# An antibody Fv against the Ig-like V-type domain of human CEACAM5

Target, CEACAM5: KLTIESTPFNVAEGKEVLLLVHNLPQHLFGYSWYKGERVDGNRQIIGYVIGTQQATPGPAYSGREIIYPNASLLIQNIIQNDTGFYTLHVIKSDLVNEEATGQFRVYPEL

Starting Fv (heavy chain H: and light chain L:, each numbered sequentially): VH: EVQLVQSGAEVKKPGASVKVSCKASGYLSSFDLMHWVRQAPGQGLEWIGGINIGDGEPKYRQKFQGRVTMTADTSTSTVYMELSSLRSEDTAVYYCARVYLFPSPYISGDDKFVWGQGTLVTVSS VL: DVQVTQSPSSLSASVGDRVTITCRSSQSLLEVSGVDALSWYLHKPGKAPQLLIYEASNRASGVPDRFSGSGSGTDFTLTISSLQPEDFATYYCMQHRRLPLTFGQGTKVEIK

Predicted structure:
């Protein structure tokens, strides 16, 4: 049920993309975004802890990412290397966690 | 590096209550529960419950529901477990433990699974 | 509740022997992130449990390389490749995939 929609899917270099989260579950400890198709701590972009309201950059954080209260992720100033998959891992208070993967493609701007 | 330091041994009579503290000396994440586990003499390890440090919400094993209260003081990085209506079978070593579920750049692998030194609670007439 | 069953309950072995302890879970411990939520501990009387292996196969810092963990899903193994005198202890597996946290009943390893 948790899903990610990229808006837009085809993104011009230098523009921005929103990874929009649908059906975020309730009763969360927090969530984390990862570059790639799976959770990999070495590719963590940003984590958010709900109880402390603290967003914390990970190893893959570029300074171009903005996290929203509904877990959606905005990536600004898109570069070619941003093409690919992005995975959201949601940590629920019952430990029955969820994840979803979205993607977009970057094309050169003239 | 995370260390968990617990309060000292307690001797109690049946029917009394005991409150054990567990102080963390390092990073304490609200992504997980601070857990309490006990081991009675000659027995295995038994989970009692845990408390979310970020919102103070506890979860208890059904067996202990109604007799256990867990609280957290984030300003001192300390959690507490209080067990009431003590019986002789509550005699055990009580451990606090951090068990962290998934990869994090702020918690190394073996900092995810940290145990306190244990607190002996003896319940005798 | 997730049941976790260790085998054997006890064993006797000589220094230098290869020791294998198994842990079987009633439900898969594989978290959606791809991590198996199973750890192995060494426990000696009067001391806190000592983490040996976390997330099924990762050796904790300072743990000798004779200790290894393997398996995924429901079946897990702790192996001690060459038993040493200090390895006399009780070994536990623990799952943290779901609450309540549950432990195997323990495996007591005795040196002949």
């Amino acid at each position: 049920k948790l899903t990610i929609e990229s808006t837009p899917f085809n993104v011009a270099e230098g523009k921005e993309v929103l990874l929009l989260v649908h059906n975020l579950p309730q009763h969360l400890f927090g969530y984390s975004w990862y570059k790639g198709e799976r959770v990999d701590g070495n590719r963590q972009i940003i984590g958010y802890v709900i109880g402390t309201q603290q967003a914390t950059p990970g190893p893959a954080y570029s300074g171009r990412e903005i996290i929203y209260p509904n877990a959606s992720l905005l990536i600004q100033n898109i570069i070619q290397n941003d093409t690919g998959f992005y995975t959201l891992h949601v940590i629920k208070s019952d430990l029955v966690n969820e994840e979803a993967t979205g993607q977009f493609r970057v094309y050169p701007e003239l | 590096e995370v260390q968990l330091v617990q309060s000292g041994a307690e001797v109690k009579k049946p029917g009394a209550s005991v409150k054990v503290s567990c102080k963390a000396s390092g990073y304490l994440s609200s992504f997980d529960l601070m857990h309490w586990v006990r081991q009675a003499p000659g027995q295995g390890l038994e989970w009692i419950g845990g408390i979310n440090i970020g919102d103070g919400e506890p979860k208890y094993r059904q067996k202990f529901q109604g007799r256990v209260t867990m609280t957290a003081d984030t300003s001192t990085s300390t959690v507490y477990m209080e067990l009431s209506s003590l019986r002789s079978e509550d005699t055990a070593v009580y451990y606090c433990a951090r068990v962290y579920l998934f990869p994090s750049p702020y918690i190394s692998g073996d900092d995810k699974f940290v145990w306190g030194q244990g607190t002996l609670v003896t319940v005798s007439s | 509740d997730v049941q976790v069953t260790q085998s054997p309950s006890s064993l006797s072995a000589s220094v230098g022997d290869r020791v294998t302890i198994t842990c079987r879970s009633s439900q898969s411990l594989l978290e959606v992130s791809g991590v198996d939520a199973l750890s192995w501990y060494l426990h000696k009387p009067g001391k806190a449990p000592q983490l040996l292996i976390y997330e099924a196969s990762n050796r904790a810092s300072g743990v000798p390389d004779r200790f290894s963990g393997s398996g995924s899903g429901t079946d897990f193994t702790l192996t001690i490749s060459s038993l040493q005198p200090e390895d006399f202890a009780t070994y536990y597996c623990m799952q943290h995939r779901r609450l309540p946290l549950t432990f195997g009943q323990g495996t007591k390893v005795e040196i002949k």

All structures and outcomes here came from computational prediction, and none was measured.

## CDR-L1 and the heavy-chain loops

Round 1 mutated H:tyrosine 106 to lysine and L:glutamate 31 to glutamine: a large predicted impairment against the starting design. In CDR-H3, H:Tyr106 had rested on target Thr56 and hydrogen-bonded to the Pro57 backbone. In CDR-L1, L:Glu31 had hydrogen-bonded to target His89 and Asn97. The mutant had no reliable pose, leaving the cause unresolved.

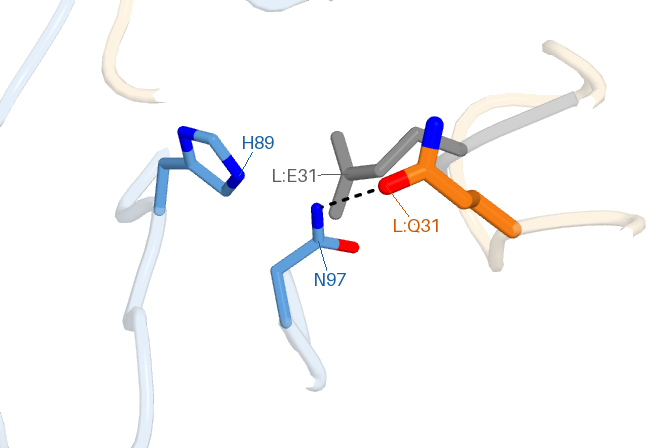
L:glutamate 31 to glutamine, with the old side chain gray, the new one orange, and target His89 and Asn97 blue. Throughout, dashed lines are the polar contacts of just the one model drawn; the text counts only contacts that most of the models share.

In round 2, H:aspartate 32 to valine and L:glutamate 31 to threonine were predicted to make binding much weaker. H:Asp32 in CDR-H1 had made no consistent contact. Threonine may have been too short for the glutamate's hydrogen bonds, but the model was too uncertain to show this.

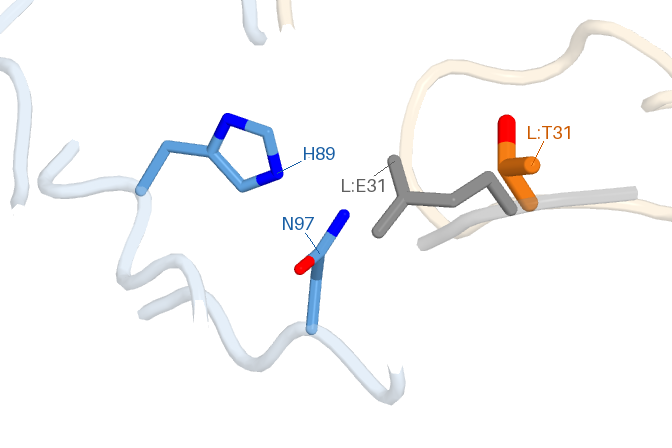
L:glutamate 31 to threonine, with target His89 and Asn97.

Round 3 combined H:phenylalanine 31 to glutamate, L:valine 32 to isoleucine, L:serine 33 to alanine and L:arginine 97 to tyrosine. Modelling placed it far below the current lead, without a dependable pose. H:Phe31 in CDR-H1 had covered target Phe29, Gly30 and Val49, a nonpolar patch where burying a charge would plausibly be costly. The light-chain mutations also altered residues that had met target Val39, Leu95 and Asn97 to Glu99.

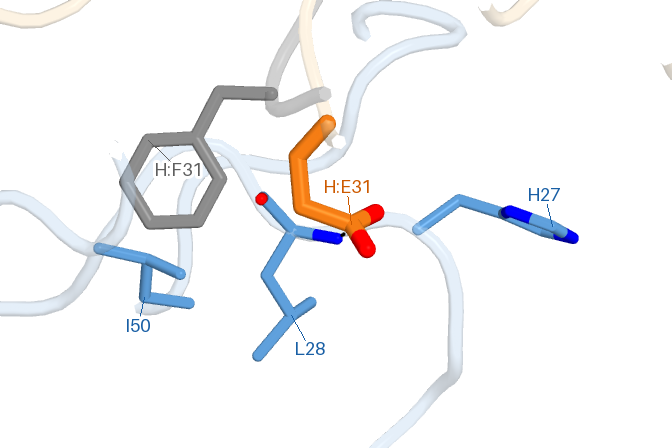
H:phenylalanine 31 to glutamate, with target His27, Leu28 and Ile50 and the old binder overlaid on the new pose.

For H:asparagine 52 to aspartate and H:valine 99 to glutamate in round 4, the computed outcome was a large loss. H:Asn52 in CDR-H2 had leaned on target Phe29, while H:Val99 in CDR-H3 had no regular partner. The new acids may have suited their surroundings poorly, though no trustworthy pose emerged.

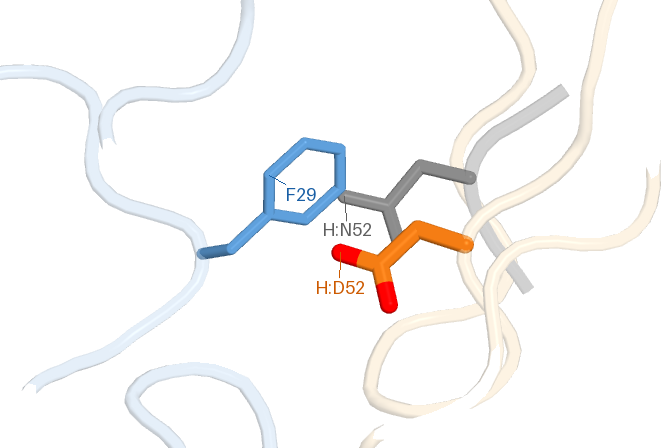
H:asparagine 52 to aspartate, with target Phe29.

## Around target Phe29 and the loops facing CDR-H3

Round 5 brought H:asparagine 52 to leucine, H:proline 105 to isoleucine, L:glutamate 31 to glutamine and L:serine 33 to tyrosine: a predicted wash, and the lead stayed. H:Leu52 kept target Phe29 and added Ser93. H:Ile105 exchanged target Gln44 for Gly41 and Asn42 while keeping Pro59. L:Gln31 bonded only to target Asn97, and L:Tyr33 reached His89. Gains and losses may have cancelled.

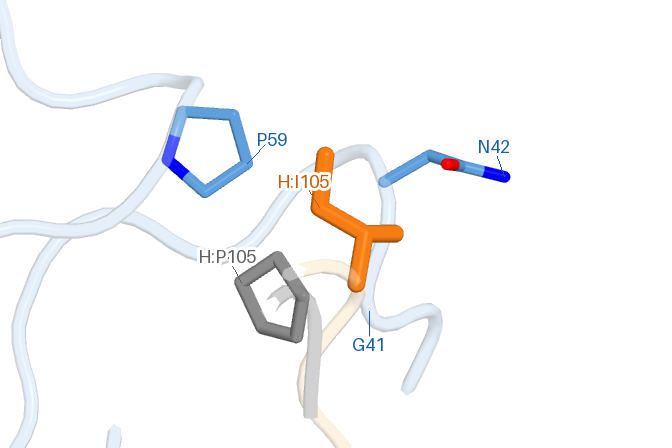
H:proline 105 to isoleucine, with target Gly41, Asn42 and Pro59 and the old binder overlaid on the new pose.

In round 6, H:aspartate 32 to methionine, H:asparagine 52 to isoleucine and H:proline 103 to tryptophan weakened predicted binding. H:Pro103 had sat against target Val39. Replacing its small, rigid ring with a bulky indole could have disturbed CDR-H3, but the new contacts were uncertain.

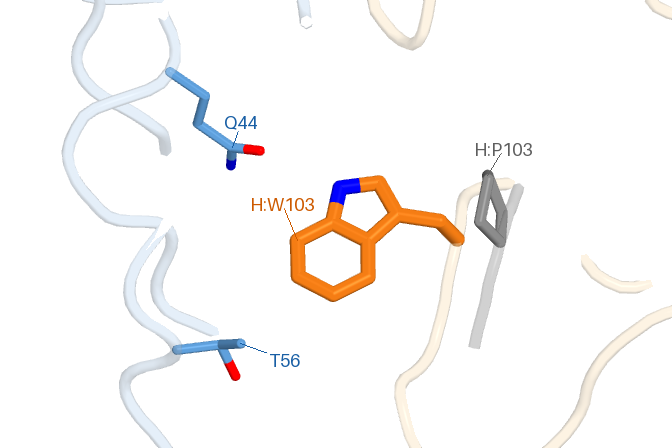
H:proline 103 to tryptophan, with target Gln44 and Thr56 and the old binder overlaid on the new pose.

Modelling of round 7, H:serine 30 to isoleucine, H:asparagine 52 to phenylalanine and L:valine 32 to proline, placed it below the current lead. H:Ser30 had grazed target Val49 and Thr52, and L:Val32 had lain along the target strand from Asn97 to Glu99. With the mutant's placement unsettled, contacts did not explain the drop.

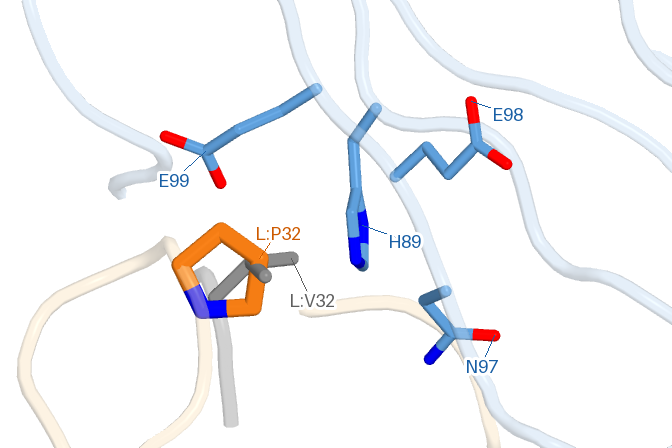
L:valine 32 to proline, with target His89, Asn97, Glu98 and Glu99.

For H:tyrosine 106 to tryptophan and L:glutamate 31 to serine in round 8, the predicted outcome was a heavy loss. Tryptophan lacked the hydroxyl that had presumably bonded to target Pro57, and serine had less reach toward His89 and Asn97. Either could have mattered, but there was no reliable pose to check.

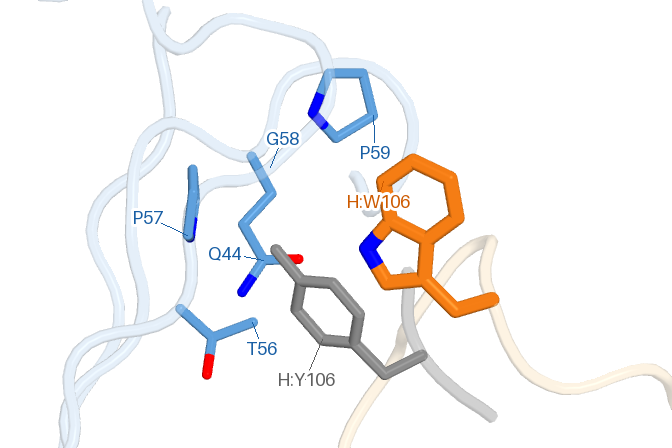
H:tyrosine 106 to tryptophan, with target Gln44 and Thr56 to Pro59.

Round 9 took H:serine 30 to alanine, H:proline 105 to alanine, H:tyrosine 106 to lysine and L:arginine 97 to tyrosine: a slight predicted impairment. H:Ala105 formed a backbone-to-backbone hydrogen bond with target Gly41. H:Lys106 kept the bond to target Pro57 but left Thr56, suggesting that lysine alone did not explain round 1. In CDR-L3, L:Tyr97 lost the arginine's bond to the target Leu95 backbone.

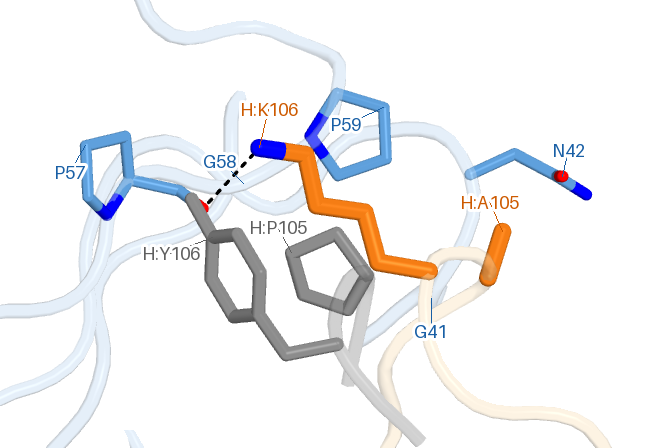
H:tyrosine 106 to lysine and H:proline 105 to alanine, with target Gly41, Asn42 and Pro57 to Pro59 and the old binder overlaid on the new pose.

In round 10, H:proline 103 to isoleucine, H:serine 104 to histidine, H:tyrosine 106 to threonine and L:glutamate 31 to threonine made modelled binding much worse. The CDR-H3 stretch had faced target Val39, Gln44 and Thr56. Changing it along with a hydrogen-bonding light-chain residue may have removed too much support, though the new arrangement was unclear.

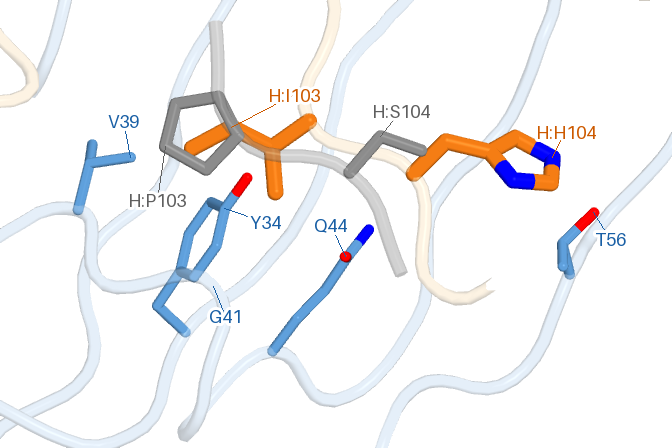
H:proline 103 to isoleucine and H:serine 104 to histidine, with target Tyr34, Val39, Gly41, Gln44 and Thr56.

Round 11 joined H:serine 30 to isoleucine, H:asparagine 52 to leucine and L:aspartate 36 to asparagine. Prediction put it level with the current lead, which remained the starting design. H:Ile30 met target Val49 and Gln54, and H:Leu52 spanned Phe29, Ser93 and Leu95. L:Asn36, like the aspartate, made no lasting contact. The added packing was perhaps offset by losses elsewhere, including the bond from L:Glu31 to target His89.

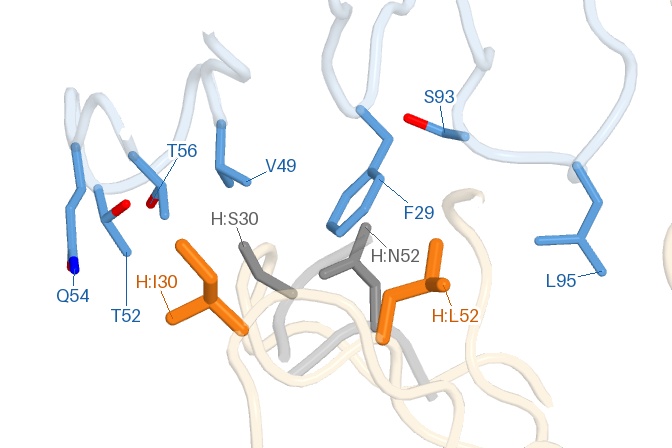
H:serine 30 to isoleucine and H:asparagine 52 to leucine, with target Phe29, Val49, Gln54, Ser93 and Leu95.

## The target Leu95 strand and the Val49 patch

For round 12, H:proline 103 to tyrosine, L:serine 33 to tyrosine and L:leucine 99 to arginine, the computed outcome was a large loss. H:Pro103 and L:Ser33 had both touched target Val39, so two tyrosines might have crowded it. Arginine also put a charge where L:Leu99 had made nonpolar contact with target Leu95. The pose was too doubtful to confirm either idea.

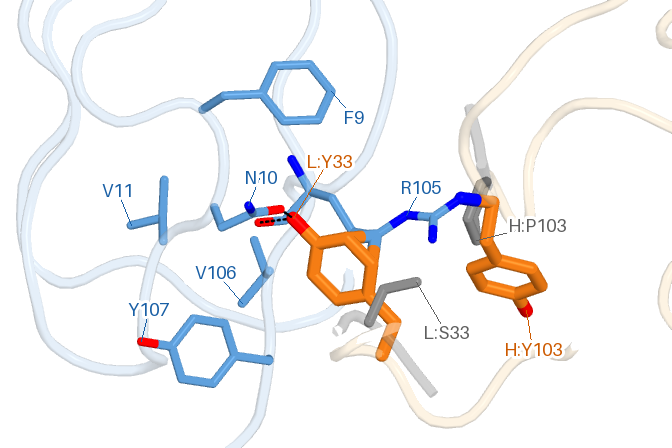
L:serine 33 to tyrosine and H:proline 103 to tyrosine, with target Phe9 to Val11 and Arg105 to Tyr107 and the old binder overlaid on the new pose.

Round 13 changed H:phenylalanine 31 to aspartate, H:proline 105 to alanine, L:glutamate 31 to leucine and L:valine 32 to arginine: a severe predicted impairment. As in round 3, an acid replaced the ring over target Val49, and leucine could not supply the side-chain hydrogen bonds of L:Glu31. Both were plausible causes, but the complex could not be modelled reliably.

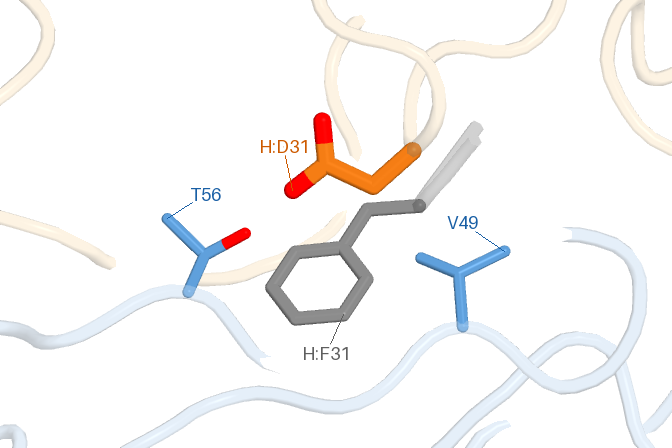
H:phenylalanine 31 to aspartate, with target Val49 and Thr56 and the old binder overlaid on the new pose.

In round 14, H:asparagine 52 to phenylalanine, H:valine 99 to histidine, L:glutamate 31 to glutamine and L:valine 32 to proline made predicted binding far better, and this became the current lead. H:Phe52 bridged target Phe29 and Val49, and H:His99 brushed Leu95. H:Leu101 gained target Phe29 and Ile91, and H:Gly54 gained a backbone bond to Thr52. CDR-L1 loosened, with L:Gln31 making no consistent contact and L:Pro32 keeping only target Glu99.

Fuller coverage of the nonpolar face may have driven the gain. However, H:Phe52 and L:Pro32 had both appeared in the round 7 loss, so any benefit apparently depended on the accompanying mutations.

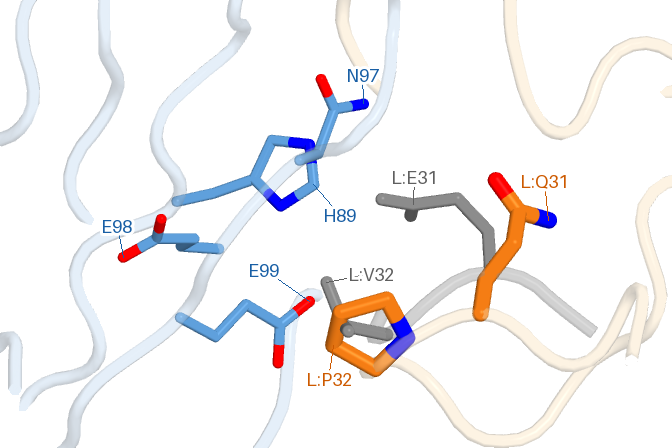
L:valine 32 to proline and L:glutamate 31 to glutamine, with target His89 and Asn97 to Glu99.

Modelling of H:serine 30 to isoleucine and H:proline 105 to alanine in round 15 placed the pair above the current lead, and both were kept. H:Ile30 extended the serine's contact with target Val49 to Thr52 and Gln54. Proline had rested on target Gly41, Asn42 and Pro59, whereas H:Ala105 kept Asn42 and bonded to the Gly41 backbone, plausibly through the amide hydrogen that proline lacks. Neither mutation was tested alone.

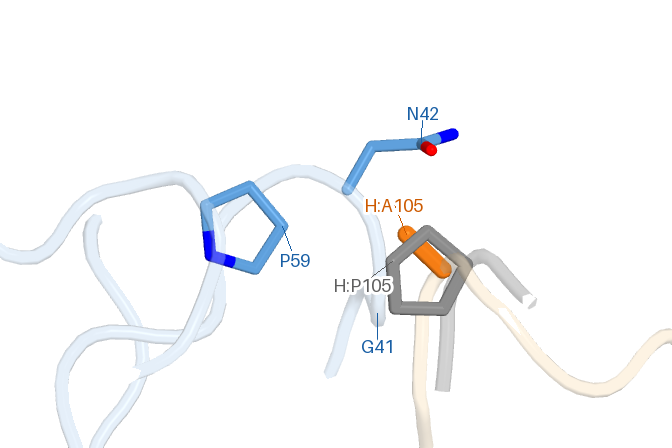
H:proline 105 to alanine, with target Gly41, Asn42 and Pro59.

## CDR-L3 and target Ser93 to Val96

For round 16, H:tyrosine 100 to histidine, L:aspartate 36 to asparagine and L:arginine 97 to tyrosine, the predicted outcome was a gain, and all three entered the lead. The first two positions had no stable target contact before or after. L:Tyr97 skimmed target Asp94 to Val96, much as arginine had skimmed Leu95 to Asn97. Elsewhere, H:His99 settled onto target Leu95 and H:Phe31 reached Gly47, while H:Phe102 left Val49. These mixed shifts did not clearly explain the gain.

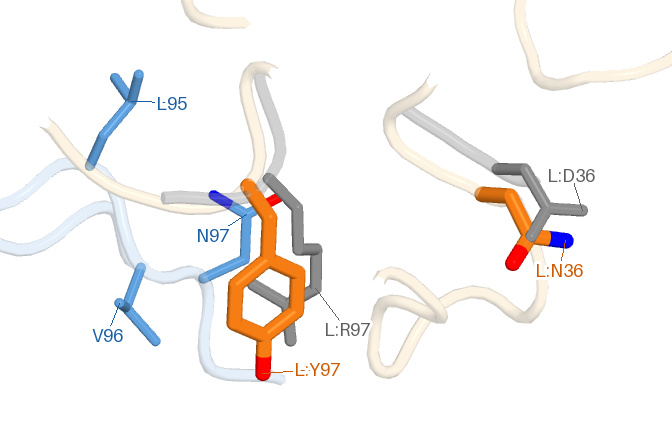
L:arginine 97 to tyrosine and L:aspartate 36 to asparagine, with target Leu95, Val96 and Asn97.

Round 17 mutated H:phenylalanine 52 to tyrosine, L:histidine 96 to valine, L:tyrosine 97 to tryptophan and L:arginine 98 to glycine: a predicted wash, not carried forward. H:Tyr52 left target Val49 but hydrogen-bonded to the Ser93 and Leu95 backbones. L:Trp97 pressed against target Val96, while L:Val96, like the histidine, only grazed Leu95. Glycine removed the salt bridge from L:Arg98 to target Asp94, possibly cancelling the additions.

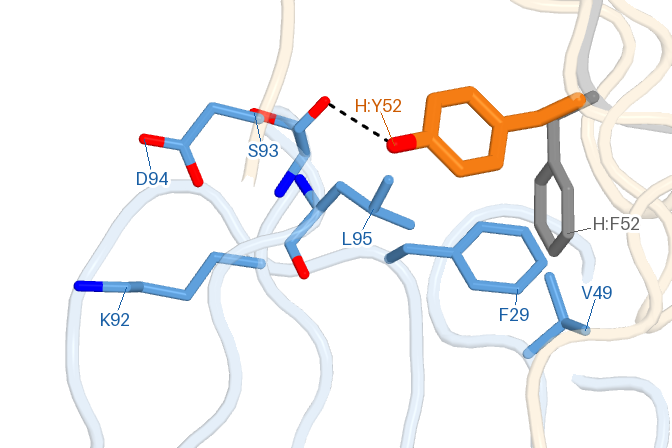
H:phenylalanine 52 to tyrosine, with target Phe29, Val49 and Lys92 to Leu95.

## The whole interface

The best design came from round 16 and carried the mutations of rounds 14, 15 and 16. It had a confidently modelled interface and was predicted to bind far better than the start.

Its sequence: VH: EVQLVQSGAEVKKPGASVKVSCKASGYLSIFDLMHWVRQAPGQGLEWIGGIFIGDGEPKYRQKFQGRVTMTADTSTSTVYMELSSLRSEDTAVYYCARHHLFPSAYISGDDKFVWGQGTLVTVSS VL: DVQVTQSPSSLSASVGDRVTITCRSSQSLLQPSGVNALSWYLHKPGKAPQLLIYEASNRASGVPDRFSGSGSGTDFTLTISSLQPEDFATYYCMQHYRLPLTFGQGTKVEIK

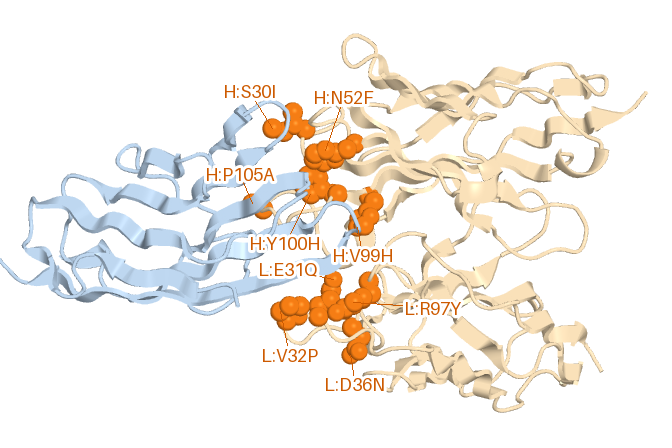
The final complex, with the target pale blue, the binder pale orange and side chains that differ from the start as orange spheres.

The predictions favored aromatic and aliphatic side chains over the target's nonpolar face. H:Ile30, H:Phe31 and H:Phe52 gathered around target Val49, H:Leu33, H:Phe52 and H:Leu101 covered Phe29, and H:Leu101 and H:Phe102 covered Ile91. H:His99 and L:Leu99 met target Leu95.

Around that core, the favored design used compact or polar residues: H:Pro103 against target Tyr34 and Val39, H:Ala105 bonded to the Gly41 backbone, L:Gln31 bonded to Asn97, and positively charged L:Arg98 paired with Asp94.

The predictions disfavored designs with an acid replacing H:Phe31, a larger residue replacing H:Pro103, or serine, threonine or leucine replacing L:Glu31. On thinner evidence, they also disfavored acids at H:52 and H:99 and arginine at L:99. Every round changed more than one residue, so these preferences were inferred from combinations.